Scientist: A phenylalanine sits on a loop of our target, a DNA transformation protein from unclassified Duganella, just ahead of two glycines. I have the sequences, numbered sequentially along each chain rather than by an antibody scheme.

The target, possibly one domain of the protein: MAANAEFVSYIEEQLAPLGFLSVGRFFGGRAISCHGQQFAWIIDSTLYLRVSDATRAEFEAHGAQPFKYMTRKGEVTVRKFYTAPEFLLDDPEQLLNWCRRAIRGQL

The starting nanobody: EVQLVESGGGLVQAGGSLRLSCVASGITIRDDTLAWYRQPPGNERDWVATILLEMTDYADSVKGRFTVSRDNAKNTLYLQMNSLEPEDTATYYCWDLDEPIWGQGTLVTVSS

Co-folded model of the target and the binder:
């Protein structure tokens, strides 16, 4: 069993209390939406959360990095999604709080 | 006000092609995750394709036949549908996954 599948299941279980979730395929990984808005990605066993202009600096202060991918023209940075700070993976209550902030107008 | 408006649907023979358009207003779609969904008659909406910047992904049932793209200057998302089959008959919706915005849909009917 791949460690990736176990990680995806863990995250889905932790986020279930948010309600109104849908999970779908996303570029070889999973994307999680609340009321149809994507707020989290799981790619290569890494959790990413949506950031806004209001939250980006806080993510960066915890060492979070934006999602990046390679193209023929070089590396592209997706600044709307950052890695979840590591401490969230051990703190379900805080993980939910940060996810609620990632969800715009939906709870 | 933010709107997504689909067009380009119609009746087409099996094996034919159609190009769907989705024009966005009130938002700029350049950096958004955008998707096409379809709802066959009497069924739930199924995911068809997703685009984010230069990345694209497709449902297995349409891979190789459909191509999603966008024109940032026209703020428009496209779905090129080739080699259409009767099973592709559905109302097609564009969807902005960064904002929970749905269009009204455009009907595609593929006759055998």
């Amino acid at each position: 069993m791949a460690a990736n599948a176990e990680f995806v299941s863990y995250i889905e279980e932790q986020l279930a209390p948010l309600g109104f979730l849908s999970v779908g395929r996303f570029f070889g990984g999973r994307a999680i939406s609340c009321h149809g808005q994507q707020f989290a990605w799981i790619i290569d066993s890494t959790l990413y959360l949506r950031v806004s202009d209001a939250t980006r600096a806080e993510f960066e202060a915890h060492g979070a990095q934006p999602f990046k991918y390679m193209t023929r023209k070089g590396e592209v940075t997706v600044r709307k999604f950052y890695t979840a700070p590591e401490f969230l993976l051990d703190d379900p209550e805080q993980l939910l709080n940060w996810c609620r902030r990632a969800i715009r107008g939906q709870l | 006000e933010v709107q997504l408006v689909e067009s380009g649907g119609g009746l087409v023979q099996a094996g034919g092609s159609l190009r769907l358009s989705c024009v966005a207003s009130g938002i700029t779609i350049r950096d958004d995750t955008l998707a096409w969904y379809r709802q066959p008659p009497g069924n739930e909406r199924d995911w068809v394709a997703t685009i984010l910047l230069e990345m694209t992904d497709y449902a297995d049932s349409v891979k190789g036949r459909f191509t999603v793209s966008r024109d940032n200057a026209k703020n428009t998302l496209y779905l090129q549908m080739n080699s259409l089959e009767p099973e592709d008959t559905a109302t097609y919706y564009c969807w902005d996954l960064d904002e929970p915005i749905w269009g009204q849909g455009t009907l595609v009917t593929v006759s055998s």

Colleague: That is target F27, which the nanobody's CDR2 covers. CDR1 meets target F26 and K80, while CDR3 reaches target Q37, Q38 and R50. All structures and outcomes here are computed, with no experiment behind them. Each mutant is built on and compared with the reference, the best design so far.

Scientist: What does T33->I do in CDR1?

Colleague: It comes out ahead in the prediction and becomes the reference. Both side chains rest against target F26, and the only other change is that binder D98 stops packing against target R50. The contacts don't explain the gain, but isoleucine may suit an aromatic neighbour better than polar threonine.

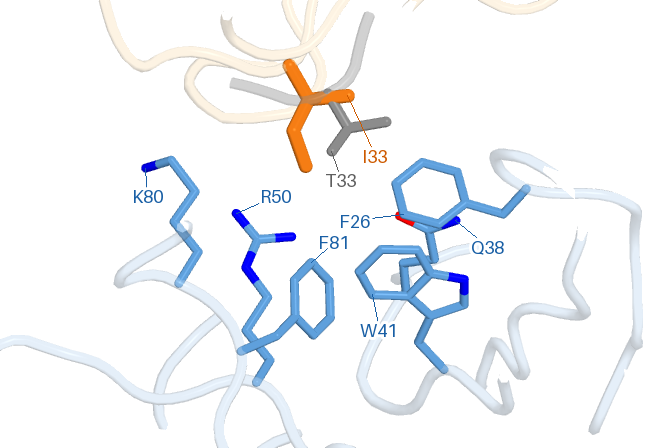
T33->I near target F26 and F81, with the old side chain gray, the new one orange and target residues blue. Each close-up shows one of several predicted models, with close polar atoms joined by dashes; only those that persist from model to model count as bonds in the text.

Scientist: And L52->R in CDR2 with D98->N in CDR3?

Colleague: That mutant falls far behind, with no reliable pose. In the reference, L52 lies against target F27 and V78, and D98 forms salt bridges with target R50 and K80. Adding charge at a greasy spot or removing a paired charge could each be responsible.

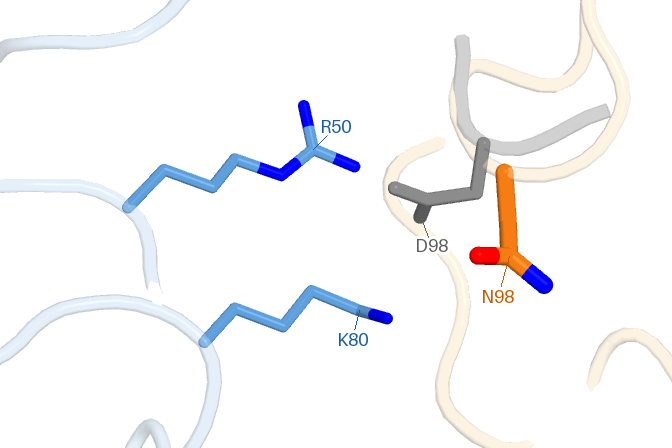
D98->N near target R50 and K80, with the mutant laid onto the reference pose.

Scientist: How about L97->D and P100->G, both in CDR3?

Colleague: The prediction puts this pair ahead, so both carry forward. L97 only grazed target Q38. D97 nestles against target Q37 and Q38, hydrogen-bonds to Q37 through its own backbone and to Q38's backbone through its side chain, and pairs with target R50. Position 100 has little contact either way. Aspartate seems well matched to this polar patch, though glycine's flexibility may contribute.

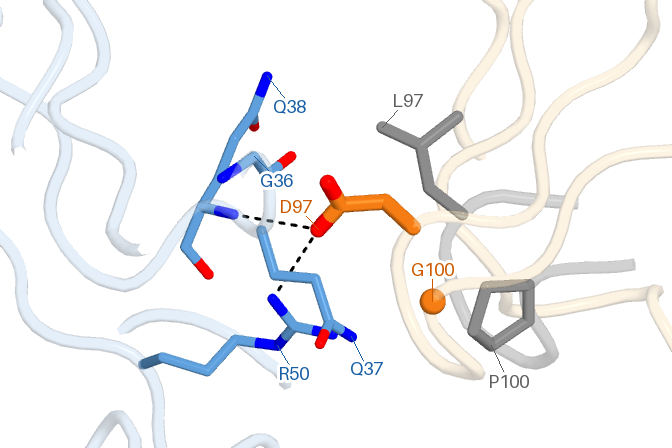
L97->D and P100->G near target Q37, Q38 and R50.

Scientist: What about R30->E in CDR1 with D97->Y?

Colleague: Far behind in the prediction. Position 30 has no stable target contact before or after. Y97 leans on target Q38 but loses aspartate's hydrogen bonds and salt bridge, and binder W95 loses touch with target Q37. That points toward position 97, without clearing the charge reversal at 30.

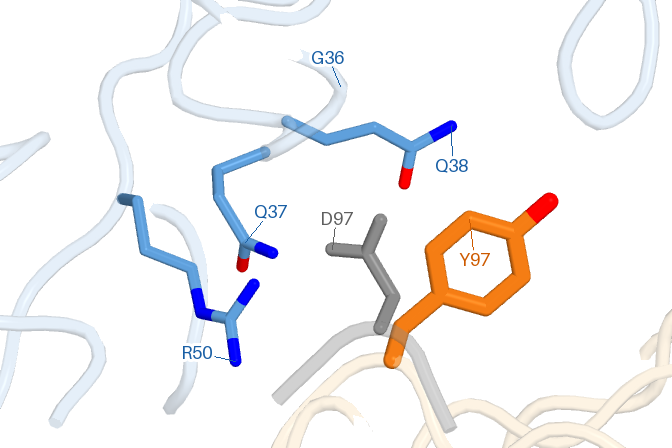
D97->Y near target Q37, Q38 and R50.

Scientist: How does D57->L fare in CDR2?

Colleague: It comes out behind. D57 forms a salt bridge with target R25 and touches F27, whereas leucine lies against target R25, F26 and F27. The extra packing apparently cannot replace the charge pair.

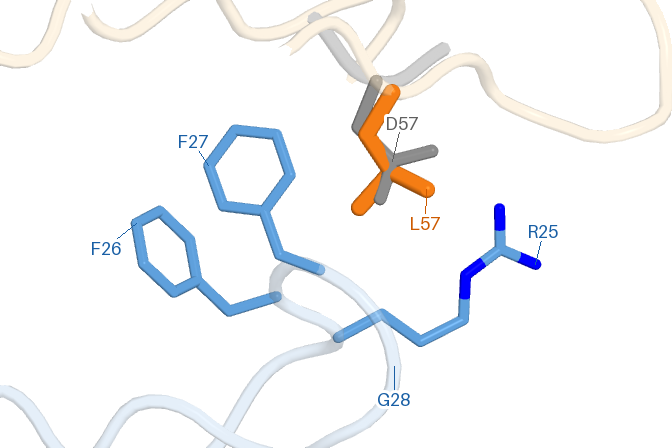
D57->L near target R25, F26 and F27.

Scientist: And I51->W with D57->Y, both in CDR2?

Colleague: The mutant lands far behind and cannot be placed with confidence. I51 only brushes target F27, so tryptophan might disturb the nanobody's own packing. Tyrosine also removes the acid that pairs with target R25. Their effects can't be separated.

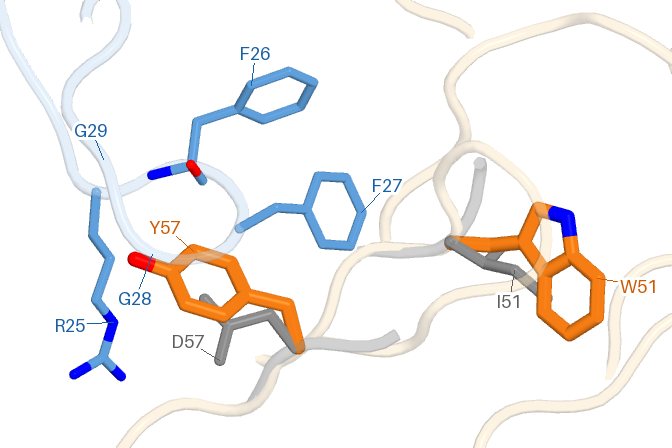
D57->Y and I51->W near target R25, F26 and F27, with the mutant laid onto the reference pose.

Scientist: What happens with D31->Y and D32->I in CDR1?

Colleague: They trail the reference by a wide margin. D31's backbone hydrogen bond to target K80 disappears, leaving both new residues just grazing that lysine, and binder W47 loses contact with target R25. Removing two acids near a positive charge may be part of the cost.

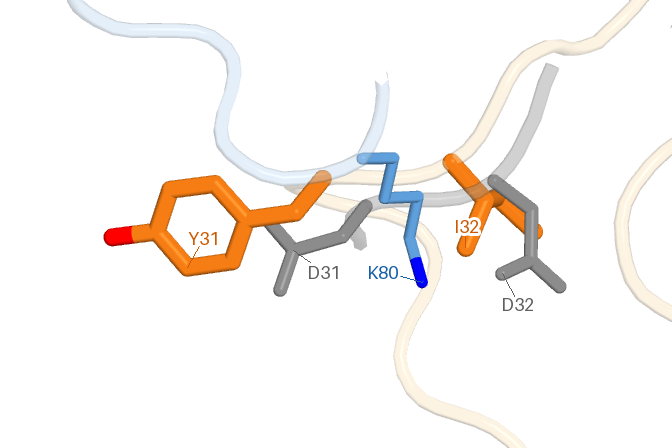
D31->Y and D32->I near target K80.

Scientist: Take L53->F with E54->S in CDR2.

Colleague: This mutant comes out ahead in the prediction and is the new reference. F53 sits against target V78, as leucine did. S54 keeps the backbone hydrogen bond to target Y69 and adds another through its side chain. The extra bond or the broader ring could explain the gain, which comes even though binder D97 loses its salt bridge with target R50.

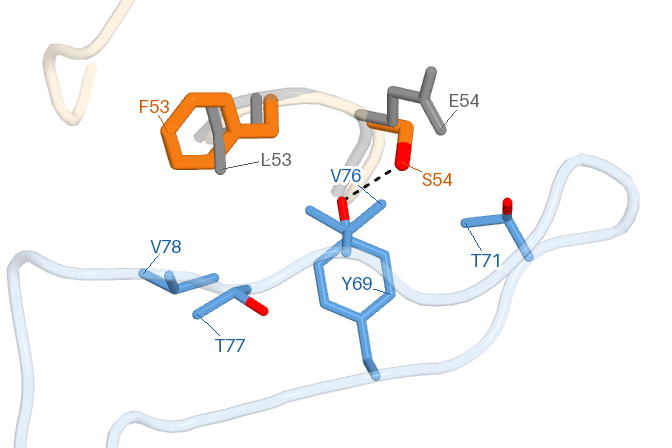
L53->F and E54->S near target Y69 and V78.

Scientist: What of I33->Y with A59->S in CDR2?

Colleague: The prediction leaves them far behind. I33 now touches target F26 and F81. Tyrosine gives up F81, reaches target F27 and Q38, and hydrogen-bonds to Q38. Position 59 loses its faint contact with target R25, and binder D60 loses its salt bridge there. The larger ring may shift the fit, but serine could also be responsible.

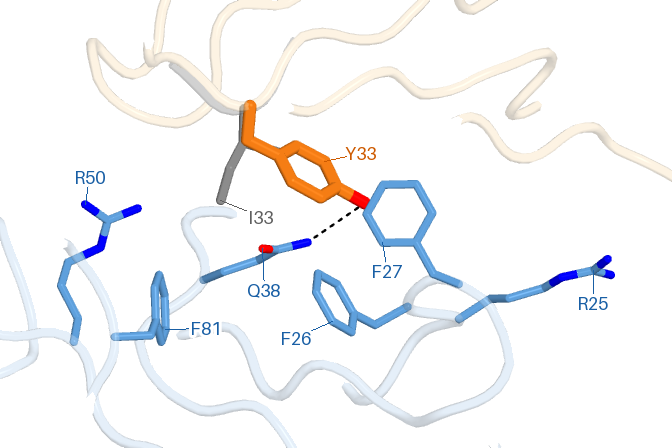
I33->Y near target F26, F27, Q38 and F81.

Scientist: And D31->T with D97->Q?

Colleague: Far behind as well. T31 preserves the backbone bond to target K80. Q97 trades aspartate's network with target Q37 and Q38 for a lone hydrogen bond to Q38. The longer, neutral side chain is the likelier cause, although position 31 loses a charge too.

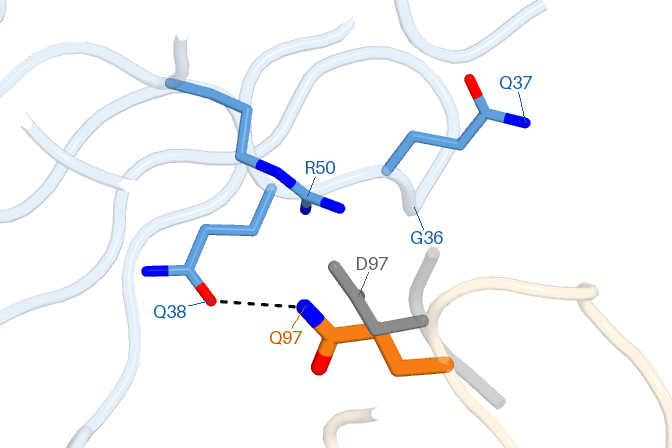
D97->Q near target Q37, Q38 and R50.

Scientist: How about Y58->R in CDR2 with D97->F?

Colleague: That pair drops far behind, and no trustworthy pose emerges. Phenylalanine cannot make aspartate's side-chain bond to the backbone of target Q38. Y58's backbone bonds to target R25, so arginine might also bring an unwelcome positive charge nearby.

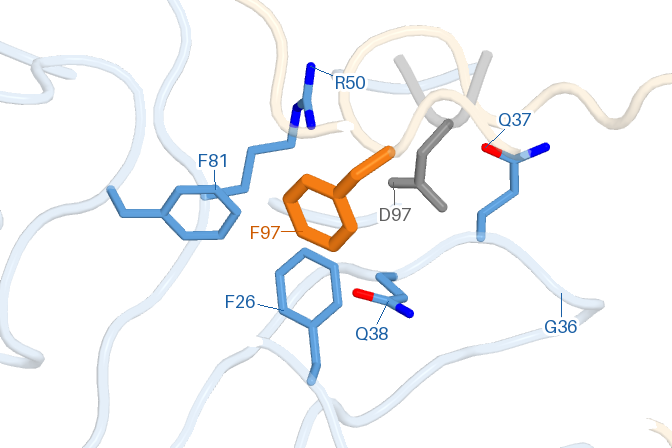
D97->F near target Q37, Q38 and R50.

Scientist: What does F53->E do alone?

Colleague: It comes out behind in the prediction. The ring's contact with target V78 gives way to glutamate lying against target Y69 and V76. Binder D97 regains its salt bridge with target R50, but that isn't enough. Since leucine and phenylalanine both reach V78, this spot probably prefers a hydrophobic side chain.

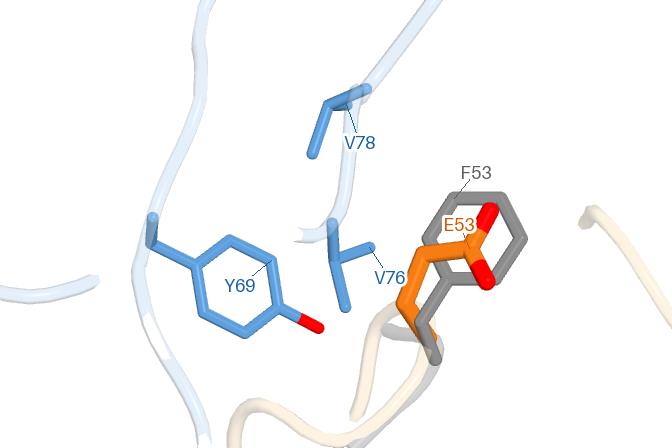
F53->E near target Y69, V76 and V78.

Scientist: And Y58->M?

Colleague: It comes out about level, so the reference keeps tyrosine. Both residues hydrogen-bond to target R25 through their backbone, which suggests the ring matters little to the interface.

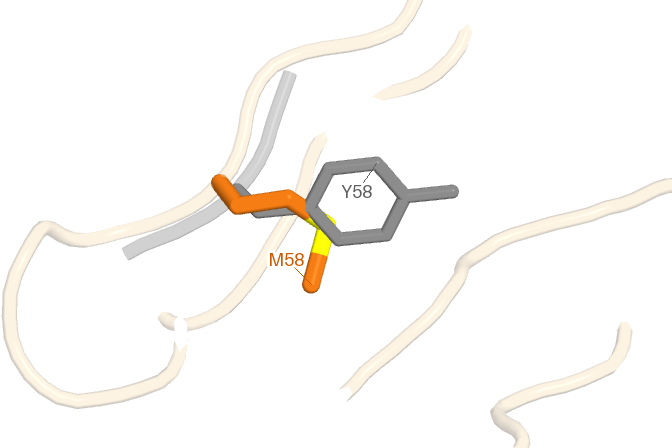
Y58->M, with no target residue close enough to be drawn.

Scientist: What about I33->S with I51->L?

Colleague: The prediction has that mutant far behind. S33 still meets target F26 but no longer F81, while L51 skims target F27 as isoleucine did. Binder D60 loses its salt bridge with target R25, and binder W95 and D97 both lose interactions with target Q37. Serine may be too small and polar here, though the swap at 51 could contribute.

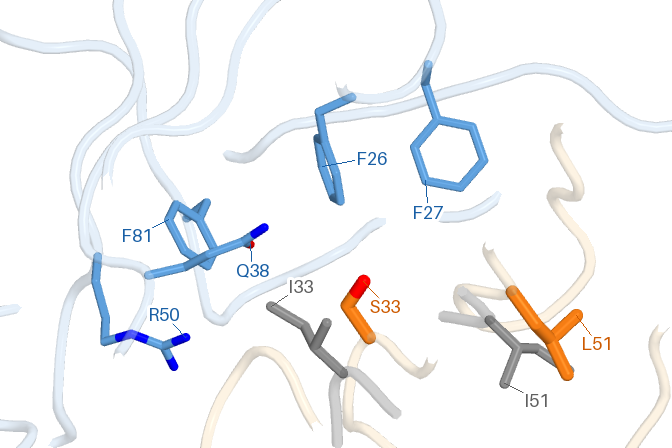
I33->S and I51->L near target F26, F27 and F81.

Scientist: How do A59->H and D98->S compare?

Colleague: They come out well behind, by a large margin. H59 makes no lasting target contact. S98 loses the salt bridges to target R50 and K80 and the backbone bond to target Q37, and neighbouring binder D97 stops packing against target Q37 and Q38. D98 plausibly anchors the loop, but it is never changed alone.

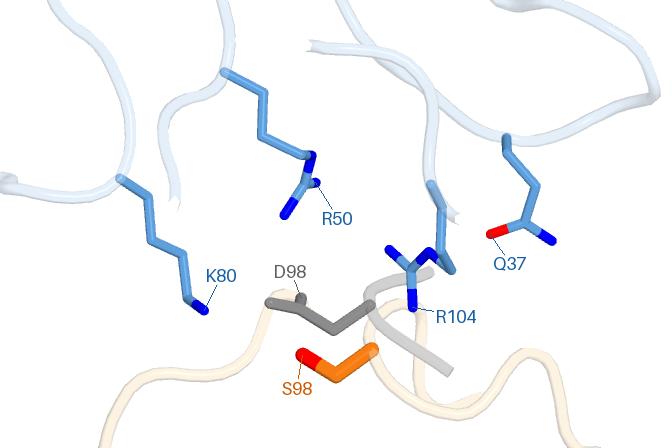
D98->S near target Q37, R50 and K80.

Scientist: And L52->P with T56->L in CDR2?

Colleague: Far behind in the prediction, without a dependable pose. In the reference, L52 presses against target F27 and T56 is only just in reach of it. Proline restricts the backbone and could distort CDR2, although leucine at 56 may share the blame.

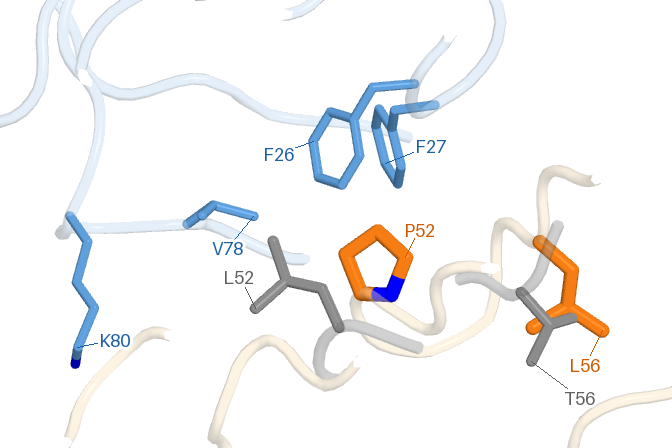
L52->P and T56->L near target F27 and V78, with the mutant laid onto the reference pose.

Scientist: What happens with S54->E and M55->L?

Colleague: This mutant falls far behind. E54 hydrogen-bonds to target Y69 through its side chain, but the backbone bond is gone. M55 spans target F27, F67 and Y69, while leucine misses F67. Earlier references keep that backbone bond with E54, so the shorter, branched leucine may be shifting the loop.

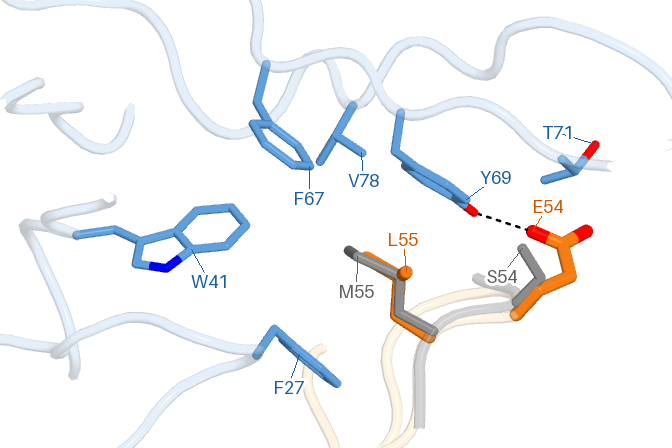
M55->L and S54->E near target F27, F67 and Y69.

Scientist: Which design is best overall?

Colleague: The one carrying T33->I, L53->F, E54->S, L97->D and P100->G. It comes out far ahead of the start, with a confidently predicted interface.

Its sequence is: EVQLVESGGGLVQAGGSLRLSCVASGITIRDDILAWYRQPPGNERDWVATILFSMTDYADSVKGRFTVSRDNAKNTLYLQMNSLEPEDTATYYCWDDDEGIWGQGTLVTVSS

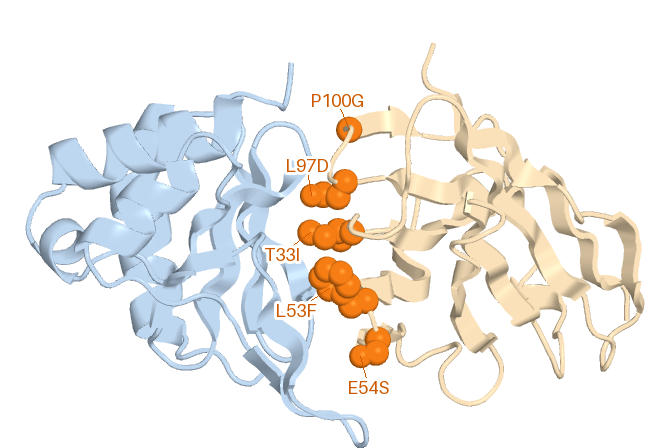
The final complex, with the target pale blue, the binder pale orange and side chains that differ from the start as orange spheres.

Scientist: So what does this target want from a binder?

Colleague: The predictions favor hydrophobic side chains over its nonpolar patches: binder I33 against target F26 and F81, L52 against F27, F53 against V78, and M55 across F27, F67 and Y69. Small, polar binder S54 adds hydrogen bonds to target Y69.

Around those patches they favor acids, with binder D57 and D60 pairing with target R25, and binder D98 with target R50 and K80. Binder D97 seems valuable for its short reach and its bonds to target Q37 and Q38, since its salt bridge comes and goes. Binder position 58 tolerates methionine.

Single swaps argue against leucine at binder position 57 and glutamate at 53. With less certainty, paired swaps argue against larger neutral residues at 97, losing the acid at 98 or the acidic pair at 31 and 32, tyrosine or serine at 33, arginine or proline at 52, and leucine at 55.